A tryptophan, with its broad, flat indole ring, is the most distinctive residue of this site on a urease accessory protein from Brachybacterium. Around it lies a mostly helical surface of nonpolar, polar and charged side chains.

Target sequence: MSIPTRLAIDGLAVRAYGRLDLLETRLVHILGSLDPTPHGTRVAEHAALAVVEHSDSCVLLHDGPGIAGAALDALTLSAPDRAVVIARRGVTQWHETLASSGALVLEGPASLLLAHLADAALVIEQAHSALPHSPRIACVPGPILTAATAGSNALLVRPDVEIVPELDQWARRLRYAAQRPRQYQVAD

The starting design is a 68-residue, three-helix minibinder: SEEQEEKDEKEFKKLMKKFKELAAKAIKGESTAADKAEFKEVRKLIAELLERSDKLRTMFRAEMLAMN

Structure prediction before any mutation:
């Protein structure tokens, strides 16, 4: 069991495992259904890898099943040192594996951390239309007439949501996205 | 083919066992340079198998959840 670094990120108390310098990168939150279609999982995998391949960004994920899990699996195999993962239920051996491979694992108030850390957000497959908290929101179109994508498709009509019909082009545009300044202080 | 799928699943299980062994060494801080190189190769080989098979993608997701 590795020992966490205790820190405050913009005043939020956090325990961190792994590479703290990932907090200095642009962070792209990939999110969506906890019960995705097979196509949604492939989109999530491609999206995570596209962020890594076409930009200097890291991928921010709230761990769990579904879209976020598919994205994390792709990073675990291909670029674990580009993952920033917020642990859902405390730190496990899986999180220790990620941290030892160059990832950053955070334990803290997940909703607030996601809102504070996400420089951009990509929504893949939601039945509901709730917006993620990010200054820059993008969404992947899905099929109509199905519940799995009804909510995320509803986001596409919004003027403040970027429509993403092609992932590599979207990922290349991330190089020009703003990166929020972040301050963190190690408590120990 | 069905024969190829069986070979891929057997290879996946072998690689997954090795993945877990190498991850355990890394967590303990006991990885040698050779272990780190092998871990990178094992991850690459698993990724190649997953490119070919939705079944293996599902199995990998289950393995990662079990480790969580």
């Amino acid at each position: 069991m590795s020992i966490p670094t205790r820190l405050a990120i913009d005043g939020l108390a956090v325990r961190a495992y792994g590479r703290l310098d990932l907090l200095e990168t642009r962070l792209v939150h990939i999110l969506g259904s906890l019960d995705p279609t097979p196509h949604g999982t492939r989109v999530a995998e491609h999206a995570a890898l596209a962020v890594v391949e076409h930009s200097d960004s890291c991928v921010l994920l709230h761990d769990g099943p579904g879209i976020a899990g598919a994205a994390l699996d792709a990073l675990t195999l291909s670029a674990p040192d580009r993952a920033v993962v917020i642990a859902r239920r405390g730190v496990t051996q899986w999180h220790e594996t990620l941290a030892s491979s160059g990832a950053l694992v955070l334990e803290g108030p997940a909703s607030l951390l996601l809102a504070h850390l996400a420089d951009a957000a990509l929504v893949i497959e939601q039945a509901h239309s709730a917006l993620p908290h990010s200054p820059r929101i993008a969404c992947v179109p899905g099929p109509i007439l199905t519940a799995a994508t009804a909510g995320s498709n509803a986001l596409l009509v919004r003027p403040d949501v970027e429509i993403v019909p092609e992932l590599d082009q979207w990922a290349r545009r991330l190089r020009y996205a703003a990166q929020r300044p972040r301050q963190y202080q190690v408590a120990d | 083919s069905e024969e190829q799928e069986e070979k891929d699943e057997k290879e996946f299980k072998k690689l997954m066992k090795k993945f877990k062994e190498l991850a355990a060494k890394a967590i303990k801080g006991e990885s040698t340079a050779a272990d780190k190189a092998e871990f990178k190769e094992v991850r690459k080989l698993i990724a190649e198998l997953l490119e070919r098979s939705d079944k293996l993608r599902t199995m990998f997701r289950a393995e990662m959840l079990a480790m969580n």

At the start, binder helix 1 lies against target Glu96 and Thr97, and helix 2 covers target Leu77. Helix 3 runs past target Arg42, Glu45 and Asp73 to the tryptophan, Trp94, which the binder's tail also touches.

All structures and effects on binding here are computed predictions, not measurements. Each mutant is built from and compared with the baseline, the best design so far, and edits always refer to the binder.

What does R43W+R61Q do to the starting design?

Result: A large predicted loss. Binder Arg43 rests on target Leu77, while binder Arg61 forms a salt bridge with target Asp73 and a hydrogen bond to the Gly69 backbone. With both positive charges gone, the binder cannot be placed reliably, and either edit could be responsible.

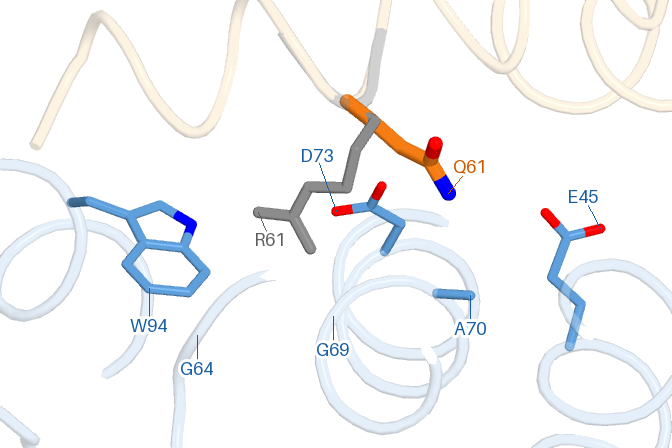
R61Q overlaid on the earlier pose, with the old side chain gray, the new one orange and target residues, including Gly69 and Asp73, blue. Throughout, dashed lines are the polar contacts of just the one model drawn; the discussion ignores those that don't recur across predictions.

How does R43V fare alone?

Result: It scores far below the baseline. Where binder Arg43 lay against target Leu77, the valine mutant has no dependable pose. A short, branched side chain may lack the reach of arginine, and it is also less suited to a helix.

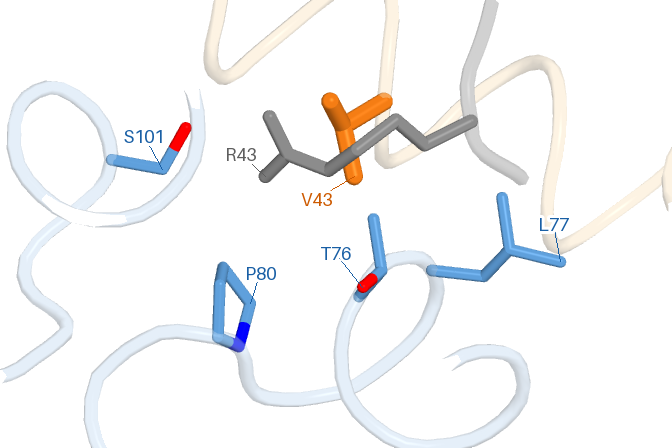
R43V beside target Thr76, Leu77, Pro80 and Ser101.

What happens with A23I in helix 1?

Result: A predicted gain, and this mutant becomes the baseline. Binder Ala23 touches only target Thr97, whereas isoleucine also reaches Trp94, so the benefit plausibly comes from covering more nonpolar surface. Elsewhere, binder Arg61 gains a hydrogen bond to the target's Gly64 backbone, and binder Ile27 leaves target Glu96.

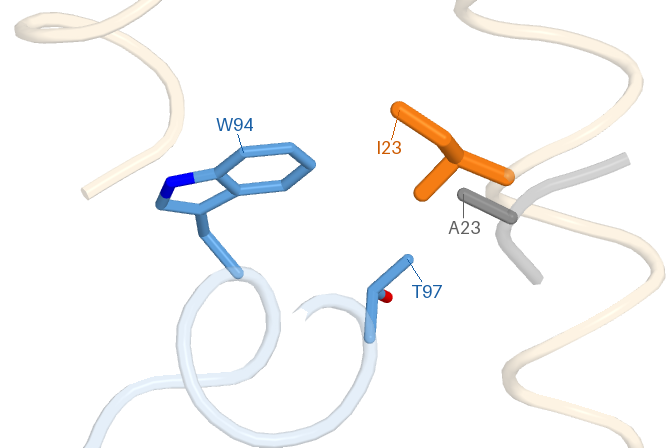
A23I next to target Trp94 and Thr97.

With Ile23 in place, what comes of R43K+D54I?

Result: Predicted binding is sharply reduced. In the baseline, binder Arg43 contacts target Leu77 and Pro80, and binder Asp54 touches target Pro38 and pairs with Arg42. The mutant's placement is uncertain. Lysine keeps the positive charge and isoleucine cannot form a salt bridge, but their effects are not separated.

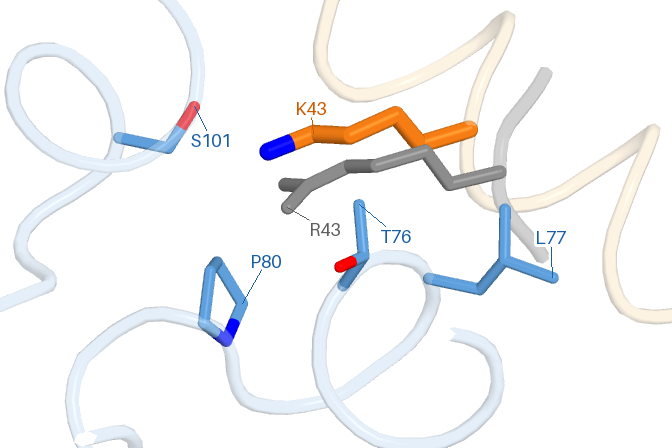
R43K near target Leu77 and Pro80.

And R61Q by itself, in helix 3?

Result: It is predicted to be severely damaging. Binder Arg61 links the target's Gly64 backbone, Gly69 and Asp73, and with glutamine no convincing complex emerges. Glutamine is shorter and neutral, which suggests that this spot needs arginine's reach, its charge pairing with Asp73, or both.

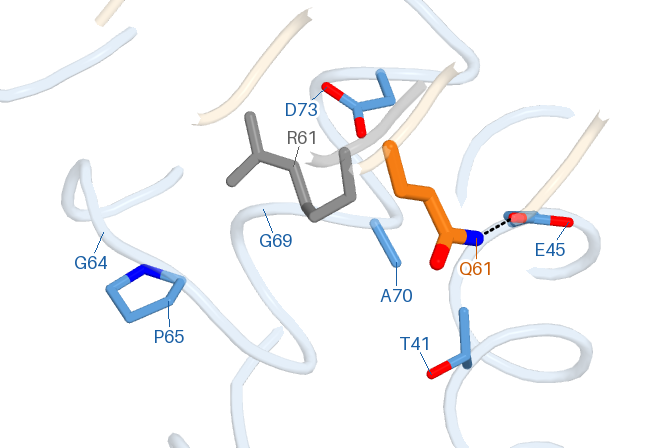
R61Q among target Gly64, Gly69 and Asp73.

How does the tail respond to M67I+N68S?

Result: The mutant underperforms badly in silico. Both positions still touch target Trp94, but serine lacks the hydrogen bonds that binder Asn68 made to target Asp63 and Thr92. Binder Arg61 also shifts from target Gly64 and Gly69 to Ala70. Either change could contribute, and neither edit can be singled out.

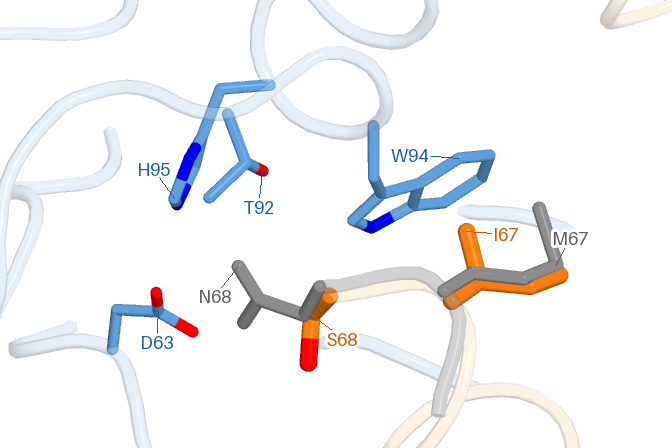
M67I+N68S with target Asp63, Thr92, Trp94 and His95.

What is the effect of I23V+R57E?

Result: A large predicted loss. Binder Ile23 sits against target Trp94 and Thr97, and binder Arg57 forms a salt bridge with target Glu45 while lying close to the like-charged Arg42. The mutant gives no trustworthy pose. Glutamate might repel Glu45, although the smaller valine could also cost some packing.

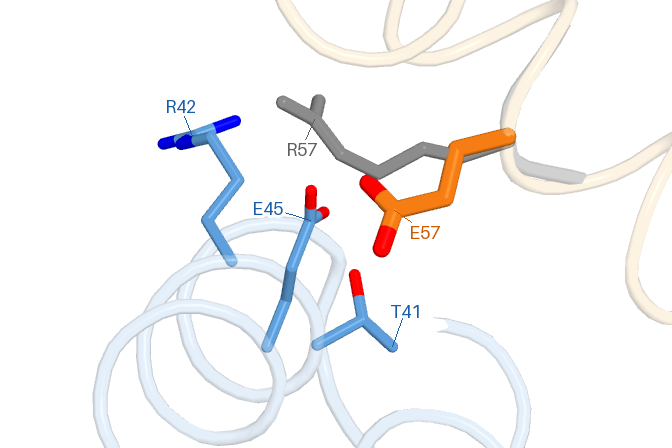
R57E overlaid on the earlier pose, near target Thr41, Arg42 and Glu45.

What if F60H exchanges one ring for another in helix 3?

Result: It scores far below the baseline. Histidine touches target Asp73 and Leu77 just as binder Phe60 does, so the contacts alone do not explain the drop. Perhaps a smaller, more polar ring is a poorer partner for leucine.

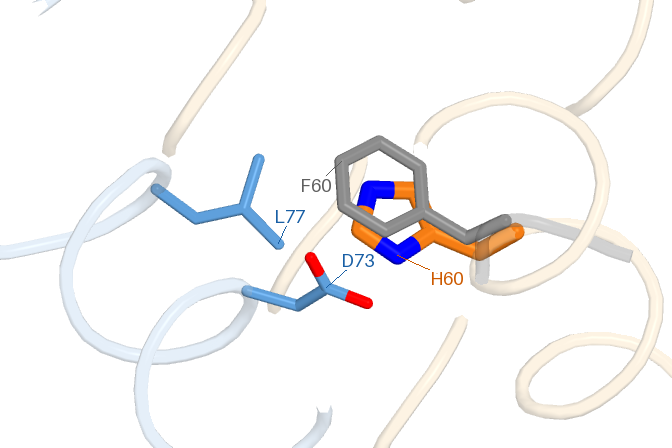
F60H against target Asp73 and Leu77.

Where does I23A+M64L land?

Result: It outperforms the baseline in silico and replaces it. Binder residue 23 keeps target Thr97 but gives up Trp94. Binder Met64 leaned on that tryptophan, whereas leucine only grazes it, along with target Asp73 and Thr76. Binder Ile27 gains contact with target Glu96 and Thr97, and binder Phe39 with Thr97.

Since Ala23 is restored, M64L alone separates this mutant from the start and accounts for its advantage over that design. Leucine may help the helices settle against the target, as its own light contacts explain little.

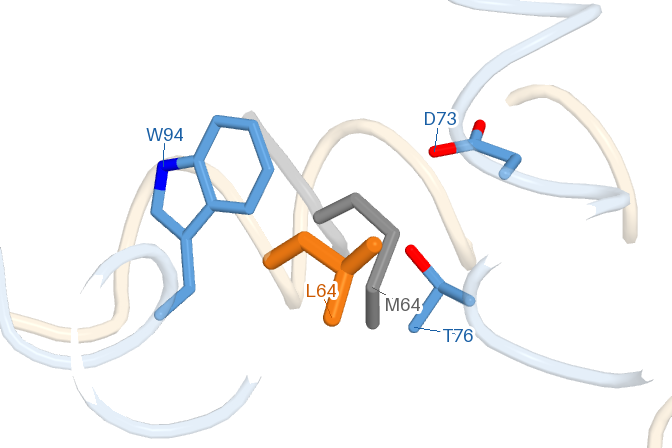
M64L with target Asp73, Thr76 and Trp94.

What follows from R61K+L64E?

Result: Predicted binding is greatly reduced. Binder Arg61 bonds to both Asp73 and the Gly64 backbone of the target, with binder Leu64 close by, but the mutant has no well-defined position. Lysine may not reproduce arginine's hydrogen bonding, and glutamate would bring a negative charge near Asp73. Either could be the cause.

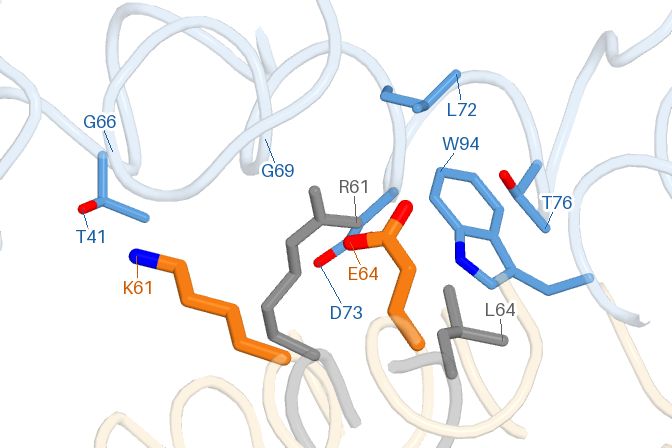
R61K+L64E overlaid on the earlier pose, near target Gly69, Asp73 and Trp94.

How does A23N compare with the baseline?

Result: It underperforms by a wide margin in silico. Asparagine keeps alanine's contact with target Thr97 and adds a hydrogen bond to it, while binder Arg43 gains one to target Ser101. However, binder Ile27 loses Thr97. The new bonds may not repay the cost of taking a polar amide out of water and disturbing nearby packing.

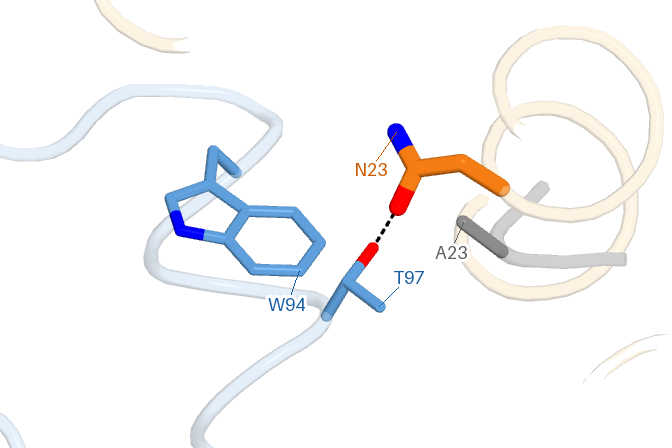
A23N beside target Trp94 and Thr97.

What about A26G+L65M, in helices 1 and 3?

Result: The pair is predicted to be advantageous and is carried forward. Before and after, binder residue 26 merely brushes target Ser100, and binder residue 65 is just within reach of target Trp94. Binder Arg43 picks up target Pro80, but the contacts offer no clear explanation, and neither edit can take the credit alone.

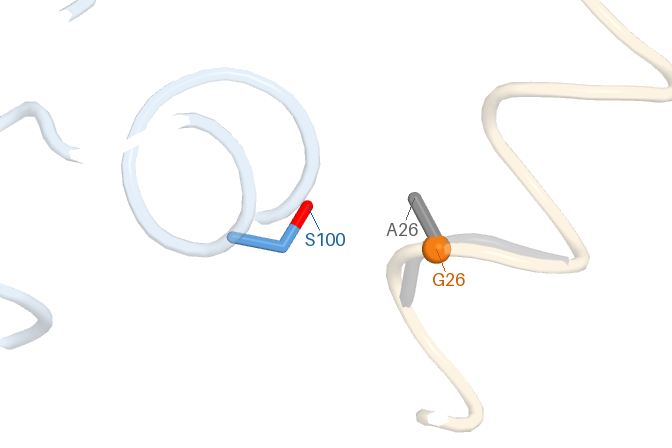
A26G near target Ser100.

How do two aromatic edits, R43Y+R57F, turn out?

Result: A steep predicted loss. Binder Arg43 lies on target Leu77 and Pro80 and donates a hydrogen bond to the Leu77 backbone, while binder Arg57 pairs with target Glu45. The mutant cannot be positioned with confidence. Rigid, neutral rings probably struggle to replace these flexible, charged side chains at one or both positions.

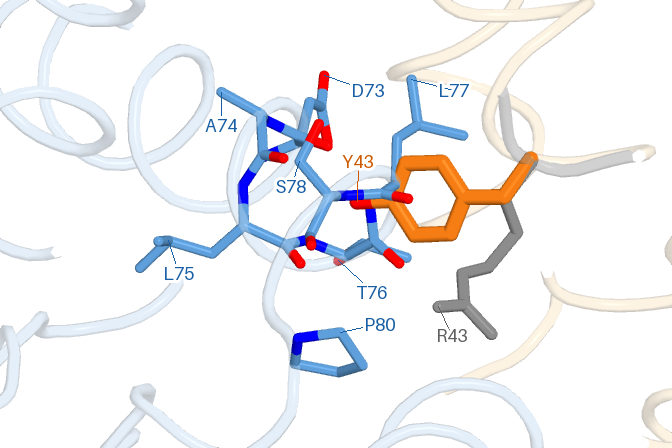
R43Y overlaid on the earlier pose, near target Thr76, Leu77 and Pro80.

What does I27K+R61T bring?

Result: The mutant scores far below the baseline. Binder Ile27 contacts target Gln93, Glu96 and Thr97, and binder Arg61 bonds to target Asp73 and the Gly64 and Gly69 backbones. No reliable pose remains. Given the earlier R61Q result, losing the arginine is a likely cause, though I27K is not tested separately.

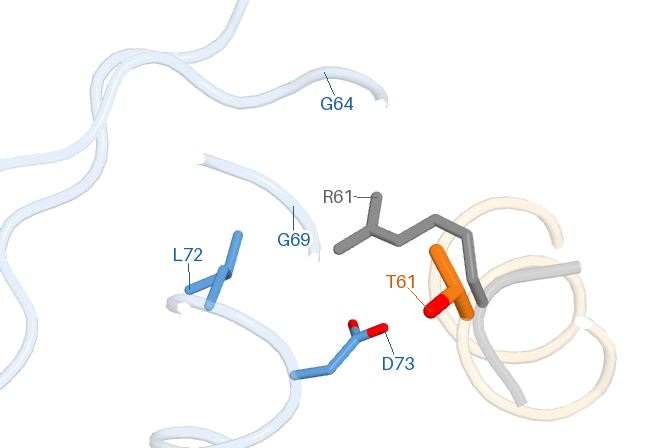
R61T overlaid on the earlier pose, near target Gly64, Gly69 and Asp73.

And two asparagines, R61N+M67N?

Result: They are predicted to be highly damaging together. Binder Asn61 makes a hydrogen bond to target Asp73, but the salt bridge and the bonds to the glycine backbones are gone. Binder Asn67 keeps target Trp94 while losing methionine's contact with Gln93 and its backbone hydrogen bond to Thr92. Both shorter side chains engage less of the target, so both may contribute.

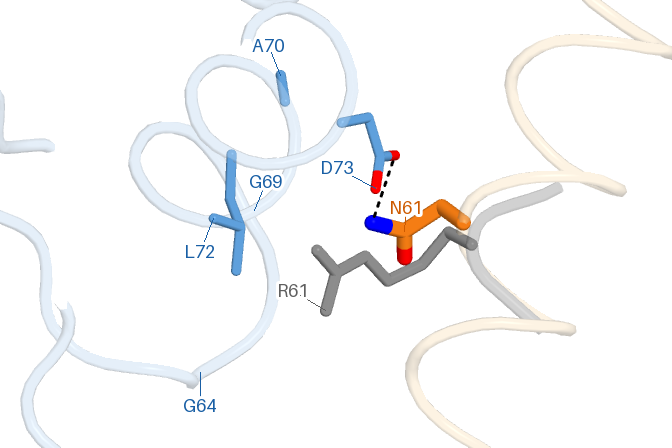
R61N among target Gly64, Gly69 and Asp73.

What does I27R do in helix 1?

Result: It is predicted to be tolerated, scoring about level, and the baseline keeps isoleucine. Arginine touches the same target residues, Gln93, Glu96 and Thr97, and adds a hydrogen bond to Thr97. Its hydrocarbon stem probably stands in for isoleucine, with no net benefit from the extra bond.

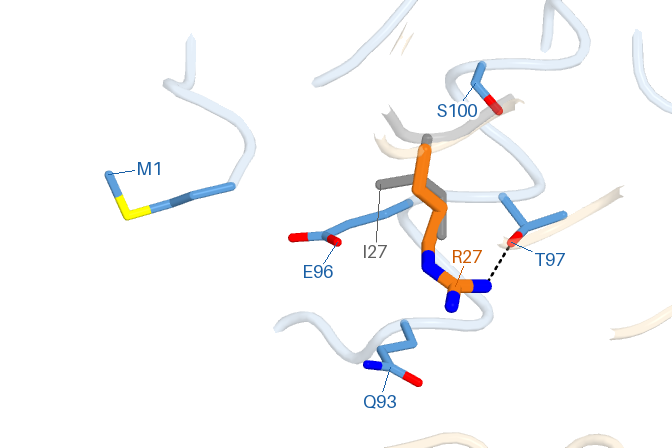
I27R with target Gln93, Glu96, Thr97 and Ser100.

How does T58V in helix 3 fare?

Result: Predicted binding is essentially unchanged, and the edit is not kept. Neither threonine nor the similarly sized valine makes lasting contact with the target, which probably explains the lack of effect.

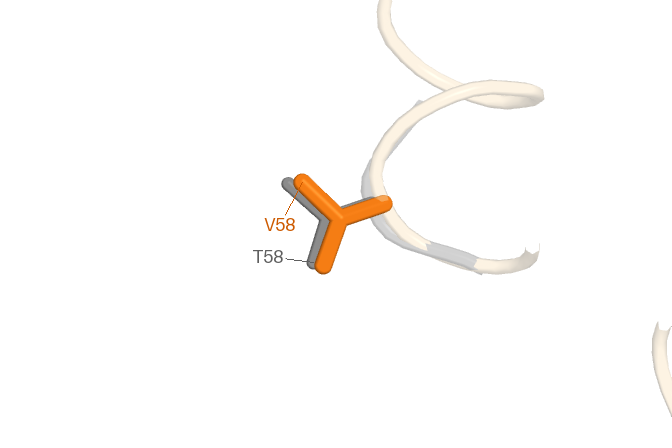
T58V, with no target residue close enough to be drawn.

The best design overall carries A26G+M64L+L65M and scores far above the start, with a confidently predicted interface: SEEQEEKDEKEFKKLMKKFKELAAKGIKGESTAADKAEFKEVRKLIAELLERSDKLRTMFRAELMAMN

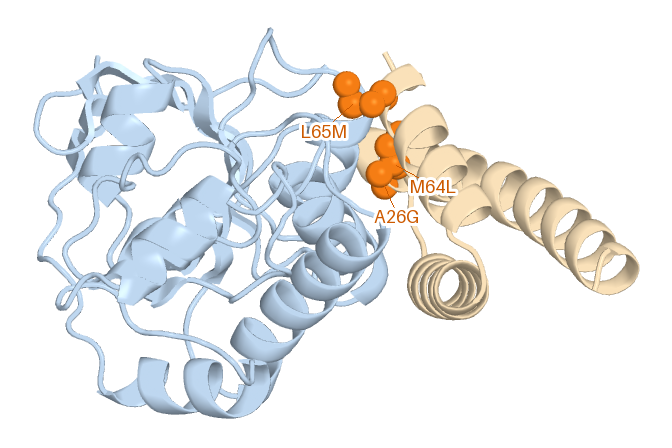
The final complex, with the target pale blue, the binder pale orange and the side chains that differ from the start as orange spheres.

So what does this target want from a binder?

The predictions favor arginine at binder position 61, reaching target Asp73 and the Gly64 and Gly69 backbones, and another at position 43, lying along target Leu77 and Pro80. They also favor a nonpolar ring, binder Phe60, against Leu77, which binder Ile46 and Ala47 help cover. Binder Asp54 and Arg57 complement target Arg42 and Glu45, and binder Met67 meets target Trp94, although these are edited only alongside other positions.

The predicted gains come from around these anchors: leucine at binder position 64, and Gly26 together with Met65. Binder position 23 suits a nonpolar residue, with isoleucine beating alanine when Met64 is present. Position 27 accepts isoleucine or arginine, and position 58 threonine or valine.

The predictions argue against replacing binder Arg43 or Arg61, and against asparagine at position 23 or histidine at 60. An added hydrogen bond is not by itself a sign of better predicted binding.